Target, an acetyltransferase: MEEPEEINEREVMEYYGYSGSFGVIKFYFRYLISWILQTMAKICPHYGISAKLQRMRGVKIGKHVYLGPGVQLDDLYPELVTIEDYVSIGMGTMIFVHSNPTCSPYLKTKYYPRDLKPVTVKSGAWIAPGSIILAGTTIGENSVVAAGSVVMKNVEPSTVVVGCPARVLKKLE

Starting minibinder: SLEADFRAKLGRAIQFFQEAVQALIQDEIDDANGDEEGTERNMKKAQEAFERFIDAAAEAIQALLKVLKARQ

Here is the predicted structure of the unmutated complex.
Amino acid sequence: MEEPEEINEREVMEYYGYSGSFGVIKFYFRYLISWILQTMAKICPHYGISAKLQRMRGVKIGKHVYLGPGVQLDDLYPELVTIEDYVSIGMGTMIFVHSNPTCSPYLKTKYYPRDLKPVTVKSGAWIAPGSIILAGTTIGENSVVAAGSVVMKNVEPSTVVVGCPARVLKKLE
Amino acid sequence: SLEADFRAKLGRAIQFFQEAVQALIQDEIDDANGDEEGTERNMKKAQEAFERFIDAAAEAIQALLKVLKARQ
Repeated sequence: MEEPEEINEREVMEYYGYSGSFGVIKFYFRYLISWILQTMAKICPHYGISAKLQRMRGVKIGKHVYLGPGVQLDDLYPELVTIEDYVSIGMGTMIFVHSNPTCSPYLKTKYYPRDLKPVTVKSGAWIAPGSIILAGTTIGENSVVAAGSVVMKNVEPSTVVVGCPARVLKKLE
Repeated sequence: SLEADFRAKLGRAIQFFQEAVQALIQDEIDDANGDEEGTERNMKKAQEAFERFIDAAAEAIQALLKVLKARQ
């Protein structure tokens, strides 16, 4: 049985269109640079510079976006994250666009193979601090994700959600 | 020589890195002037230069490994 580490490497190589030992070097160097850019963005006190660093990493970010300290966007697939204009993302929020049981041969090969699903945060949405946004969700225009929420499904426009799992608290007029 | 090949590849990687940084600086200048088309163009240019930097850096790393193997 192929080890998870070998499968994980092949999956990311296929995603980037890399092959051979040169492709492996390119991937790990790209990952290192991406990690550095995100780390700098997370600790930078200037949110505009934080957004530029994430944009450089490949995240699609519009204008007038606030990224609070410690915001973590997907580490492997930044280009699958889209953050539209006027979005505010509170400190410590995490956004994922993939799931992968990194080390478990059983879970990875039989139940939960690597899955990639883009996340879009629509214009004007407000994601309060400490939230977790799971892969494949759309956070609707001018919606609010309350602090500490875990969002597992789409949030309708102009809607406030709260909790783990997040549920509609109220609609905005 | 292997060492000369490494230095050439490293020089190319450094050049692309400098191009990426230069584009990011121009992006900031154009942003300060309110030039939205300029900032979009410069960010794309920076990203493209970074892609070439990644490729060139990988080539330099591979060349370095050959130098180190030859010295065993």

All structures and outcomes below came from computational prediction, and binding was never measured.

## Variant 1: D27W

D27, on the binder's first helix, formed a salt bridge with target K52. Mutating it to tryptophan was predicted to diminish binding sharply. The variant could not be placed reliably on the target, so its contacts were unknown. The lost charge, the added bulk or both may have been responsible. The starting design remained the baseline.

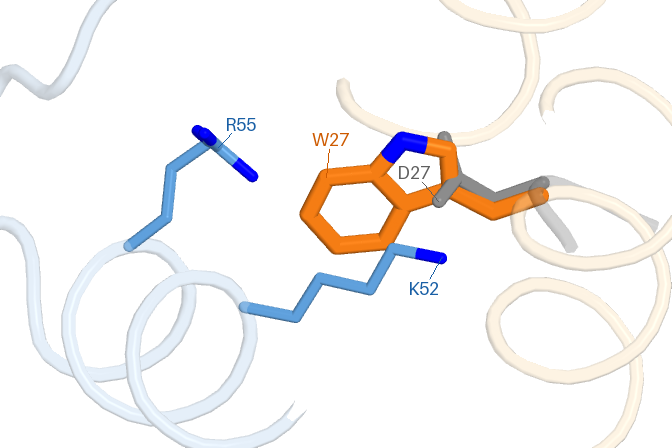
D27W beside target K52 and R55, with the old side chain in gray, the new one in orange and target residues in blue. Throughout, dashed lines are the polar contacts of just the one model drawn; the text follows the consensus of the predictions, so the two can differ.

## Variant 2: A57Y

A57, on the binder's second helix, rested against target F29. With tyrosine there, the design ranked lower and was dropped. No dependable binding mode emerged, but a phenol ring probably needed more room than the methyl group had occupied.

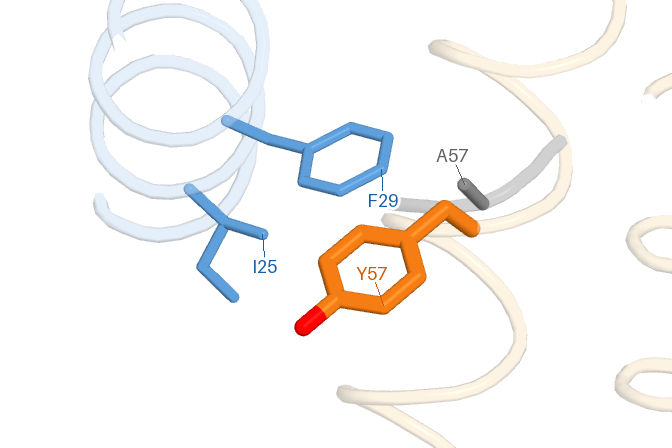
A57Y with target I25 and F29.

## Variant 3: E36W

Binder E36, on helix 2, only grazed target K63. Tryptophan left predicted binding about the same and was not kept. Its ring lay against K63, suggesting that extra contact with this loop residue was worth little, although binder I54 also lost contact with target F29.

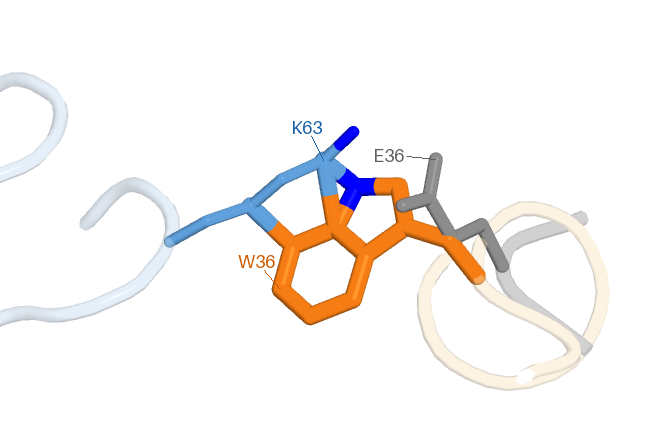
E36W next to target K63.

## Variant 4: A58W

Binder A58, on helix 2, sat against target F22 and K26. Tryptophan in its place was computed to be highly unfavorable, and the baseline stood. The modelled complex was too uncertain to read contacts from. Most likely the indole could not fit where alanine met those two side chains.

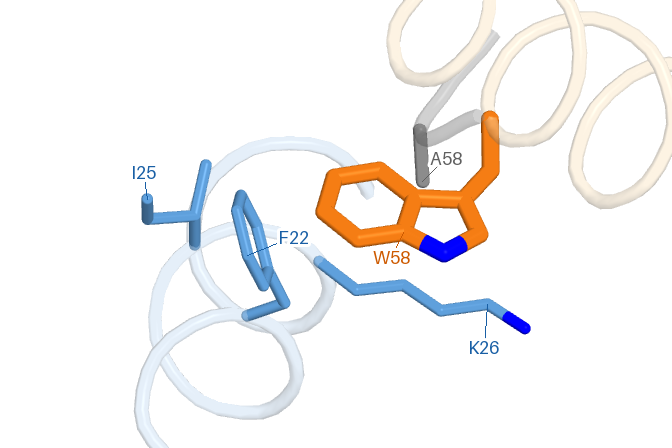
A58W among target F22, I25 and K26.

## Variant 5: D31S

D31, on binder helix 1, also paired with the charge of target K52. The serine variant ranked about level with the baseline and was not carried forward. S31 scarcely reached K52, so this particular salt bridge appeared dispensable.

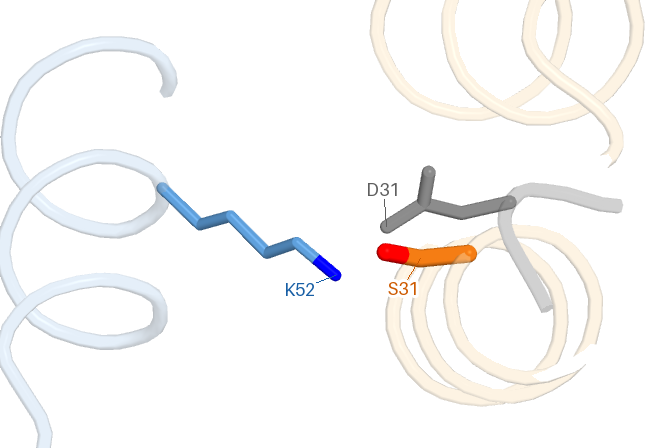
D31S near target K52.

## Variant 6: D55W

Binder D55, on helix 2, made a salt bridge with target K26. A change to tryptophan was expected to reduce affinity greatly, so aspartate stayed. No trustworthy arrangement of the two chains was found. Trading a charge partner for a bulky ring was a plausible cause, though the two effects could not be separated.

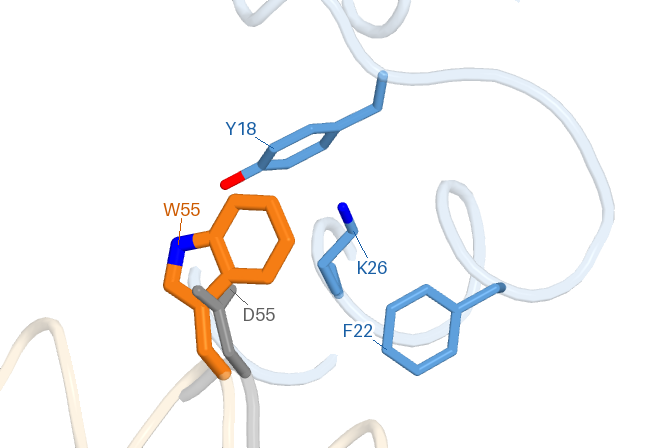
D55W with target Y18, F22 and K26.

## Variant 7: E28I

E28, on binder helix 1, formed a salt bridge with target K52, as D27 and D31 did. With isoleucine there, predicted binding was much stronger. I28 packed against K52, and binder E40 gained a salt bridge with target R55. Lysine carries a long hydrocarbon stem beneath its charge, and with two acids already nearby, covering that stem was probably more useful than supplying a third. E28I became the baseline.

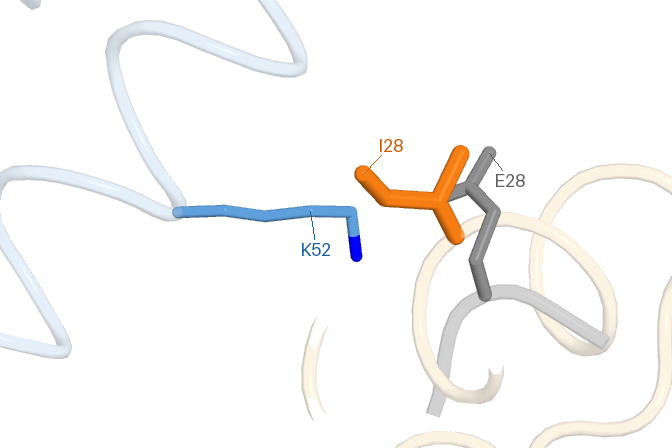
E28I beside target K52.

## Variant 8: M43D

In the new baseline, M43 on binder helix 2 lay across target K52, R55 and M56. Aspartate was predicted to diminish binding and was not retained. Of those partners, D43 kept only R55. The bridge from binder E40 to R55 and the contact of binder A46 with M56 disappeared, although binder I28 reached target I49. Despite the positive charges nearby, a short acid seemed a poor substitute for methionine's nonpolar reach.

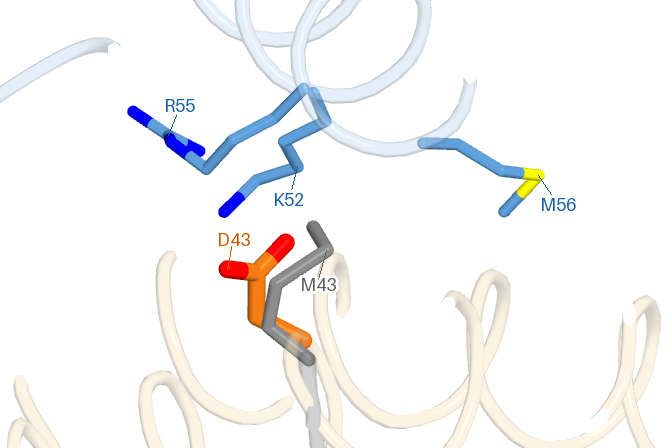
M43D with target K52, R55 and M56.

## Variant 9: F50Q

Binder F50, on helix 2, contacted a hydrophobic patch formed by target I33, L37 and M56. The glutamine variant ranked higher. Q50 gave up I33 and L37, stayed against M56 and formed a hydrogen bond to its backbone. Either the new bond or relief from a bulky ring could have helped. The baseline became E28I/F50Q.

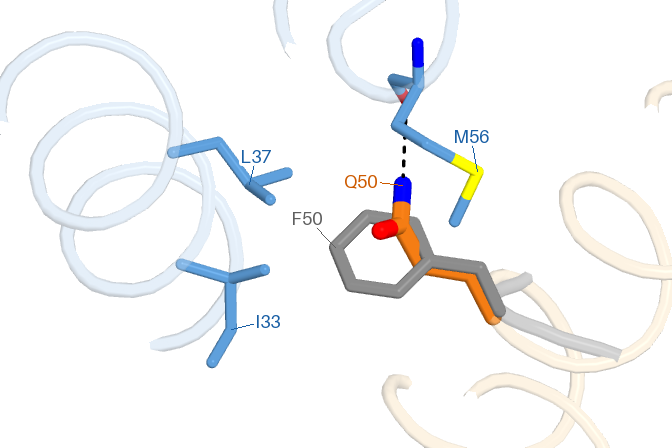
F50Q with target I33, L37 and M56.

## Variant 10: E59K

Binder E59, on helix 2, leaned on target F22. Reversing its charge with lysine was computed to be roughly neutral, and the baseline was unchanged. K59 still met F22, while binder D55 added packing against target K26. The sign of the charge at position 59 seemed unimportant.

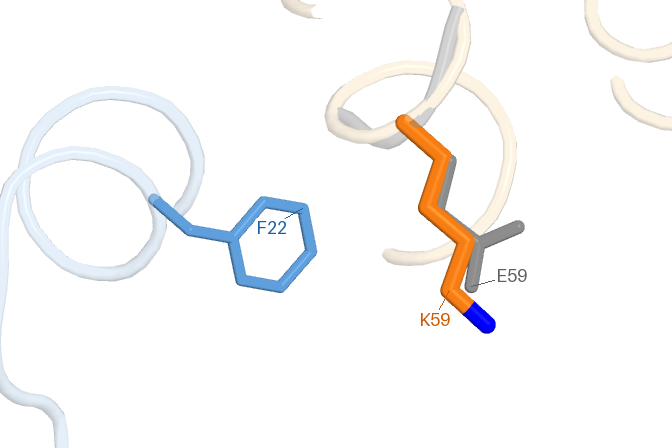
E59K next to target F22.

## Variant 11: A57G

The methyl group of binder A57 touched target F29. Removing it by mutation to glycine was expected to enhance affinity. G57 hardly reached F29 and binder I54 lost its contact with that ring, while binder Q62 gained one with target I25. Glycine usually destabilizes a helix, but here the extra room may have let the helix settle better against the target. The baseline became E28I/F50Q/A57G.

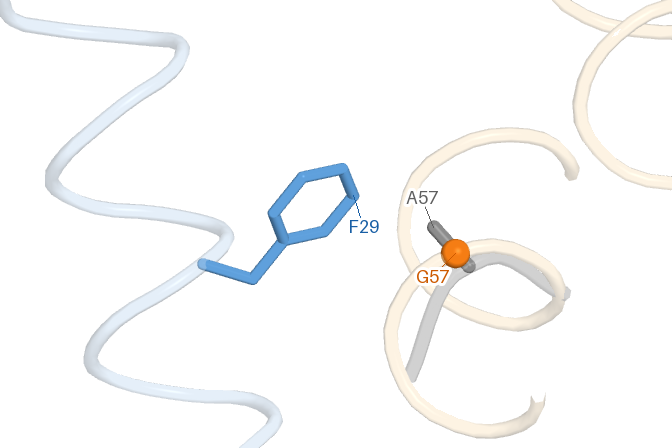
A57G beside target F29.

## Variant 12: E59G

Binder E59, still against target F22, was mutated to glycine. Predicted binding was essentially unchanged, and glutamate was retained. G59 made only glancing contact with F22, while binder D55 and A58 gained packing against target K26 and I25, respectively. Either the side chain contributed little or these neighbors made up for it.

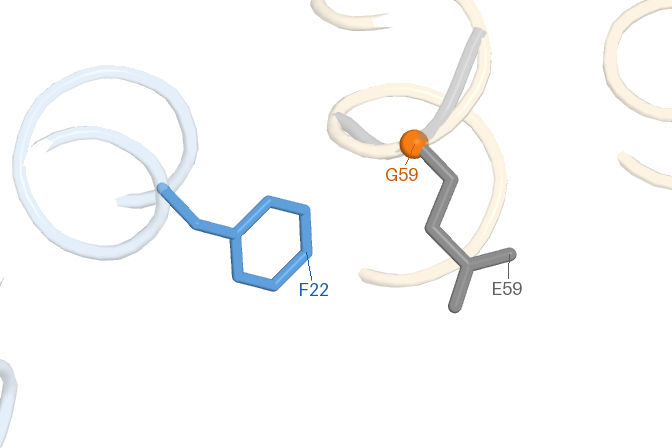
E59G near target F22.

## Variant 13: Q50V

Binder Q50 lay against target M56 and hydrogen-bonded to its backbone. Valine ranked about the same and was not adopted. V50 lacked the bond and only brushed target I33 and M56. Binder L24, I28 and I54 picked up target K52, I49 and I33, respectively, and I54 lost target K26. These shifts may have compensated, but the tie suggested that F50Q owed more to removing the ring than to adding a hydrogen bond.

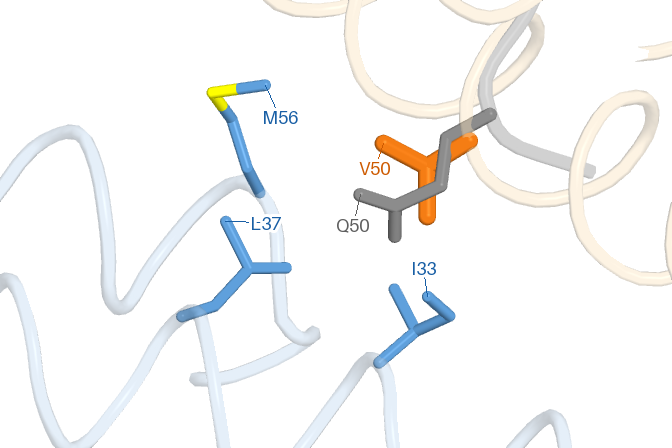
Q50V with target I33, L37 and M56.

## Variant 14: E59I

Isoleucine replaced binder E59, which touched target F22. No appreciable change in affinity was predicted, and the baseline held. I59 kept the F22 contact, but a nonpolar partner for that ring apparently offered no advantage here.

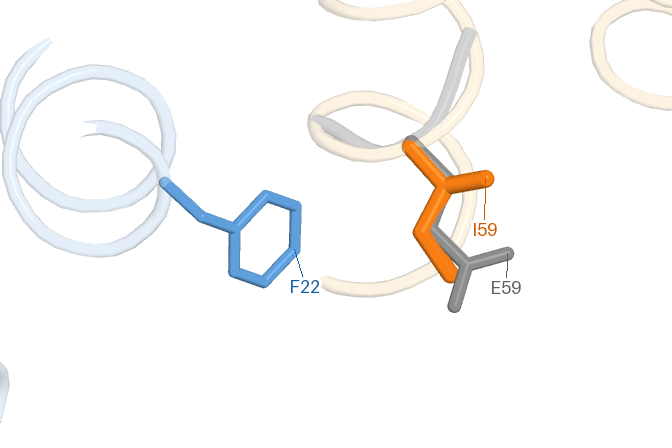
E59I beside target F22.

## Variant 15: M43D

Binder M43, which still spanned target K52, R55 and M56, was mutated to aspartate on the E28I/F50Q/A57G baseline. Predicted binding was weaker, so methionine stayed. D43 had only marginal contact with R55. Binder Q47 lost its hydrogen bond to the R55 backbone and binder I54 left target K26, while binder I28 gained target I49. In both backgrounds, the loss of methionine's packing was the likeliest cause.

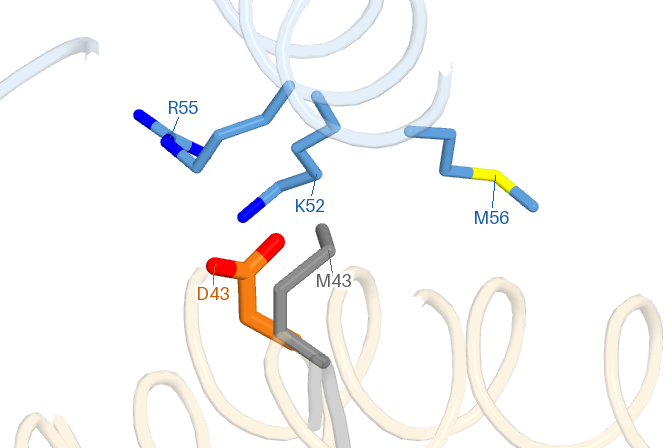
M43D among target K52, R55 and M56.

## Variant 16: G57Y

Binder G57 was only just in contact with target F29. Introducing tyrosine was computed to be strongly unfavorable, and glycine was kept. Y57 packed against F29, binder I54 gained target F29 and I33, and binder A58 gained target I25. Farther along the helix, however, I61 lost target F29 and Q62 lost target I25. The ring may have propped that end of the helix away from the target, consistent with glycine ranking above alanine and alanine above tyrosine.

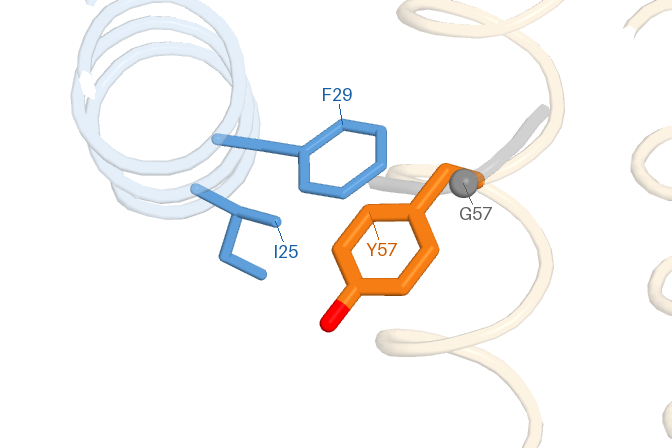
G57Y with target I25 and F29.

## Final design and what the predictions favored

The best design, E28I/F50Q/A57G, ranked far higher than the start.

Its sequence: SLEADFRAKLGRAIQFFQEAVQALIQDIIDDANGDEEGTERNMKKAQEAQERFIDAGAEAIQALLKVLKARQ

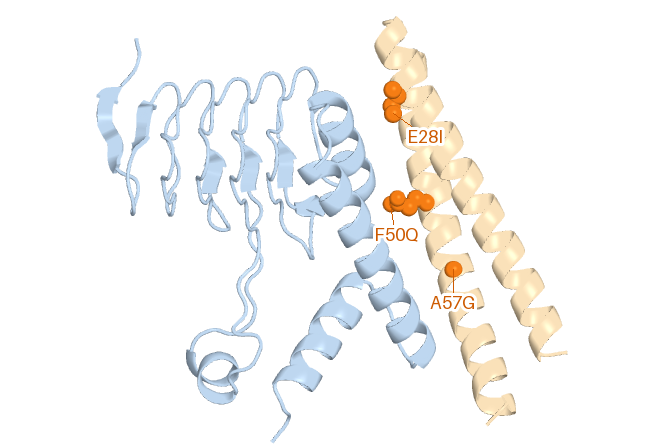
The final complex, with the target in pale blue, the binder in pale orange and the side chains that differ from the start as orange spheres.

Around target K52, the predictions favored a mix of charge and nonpolar packing: aspartate at binder position 27 and isoleucine at 28, with the acid at 31 optional. Beside them, the long, flexible, nonpolar M43 covered target K52, R55 and M56. Near target M56, binder position 50 did better with glutamine than with phenylalanine, and valine served about as well as glutamine.

Along the target helix bearing F22, I25, K26 and F29, the predictions favored small binder residues, glycine at 57 and alanine at 58, with aspartate at 55 paired to K26. Binder F53, I54, I61 and Q62 also packed along this helix. Elsewhere, binder E40 and E51 formed salt bridges with target R55 and R30, and binder Q47 bonded to the R55 backbone. None of these additional positions was mutated, so their importance remained untested.

The changes to avoid, by these predictions, were large aromatic residues at binder positions 27, 55, 57 and 58, and aspartate at 43. Positions 36 and 59 tolerated the mutations tried without benefiting from them.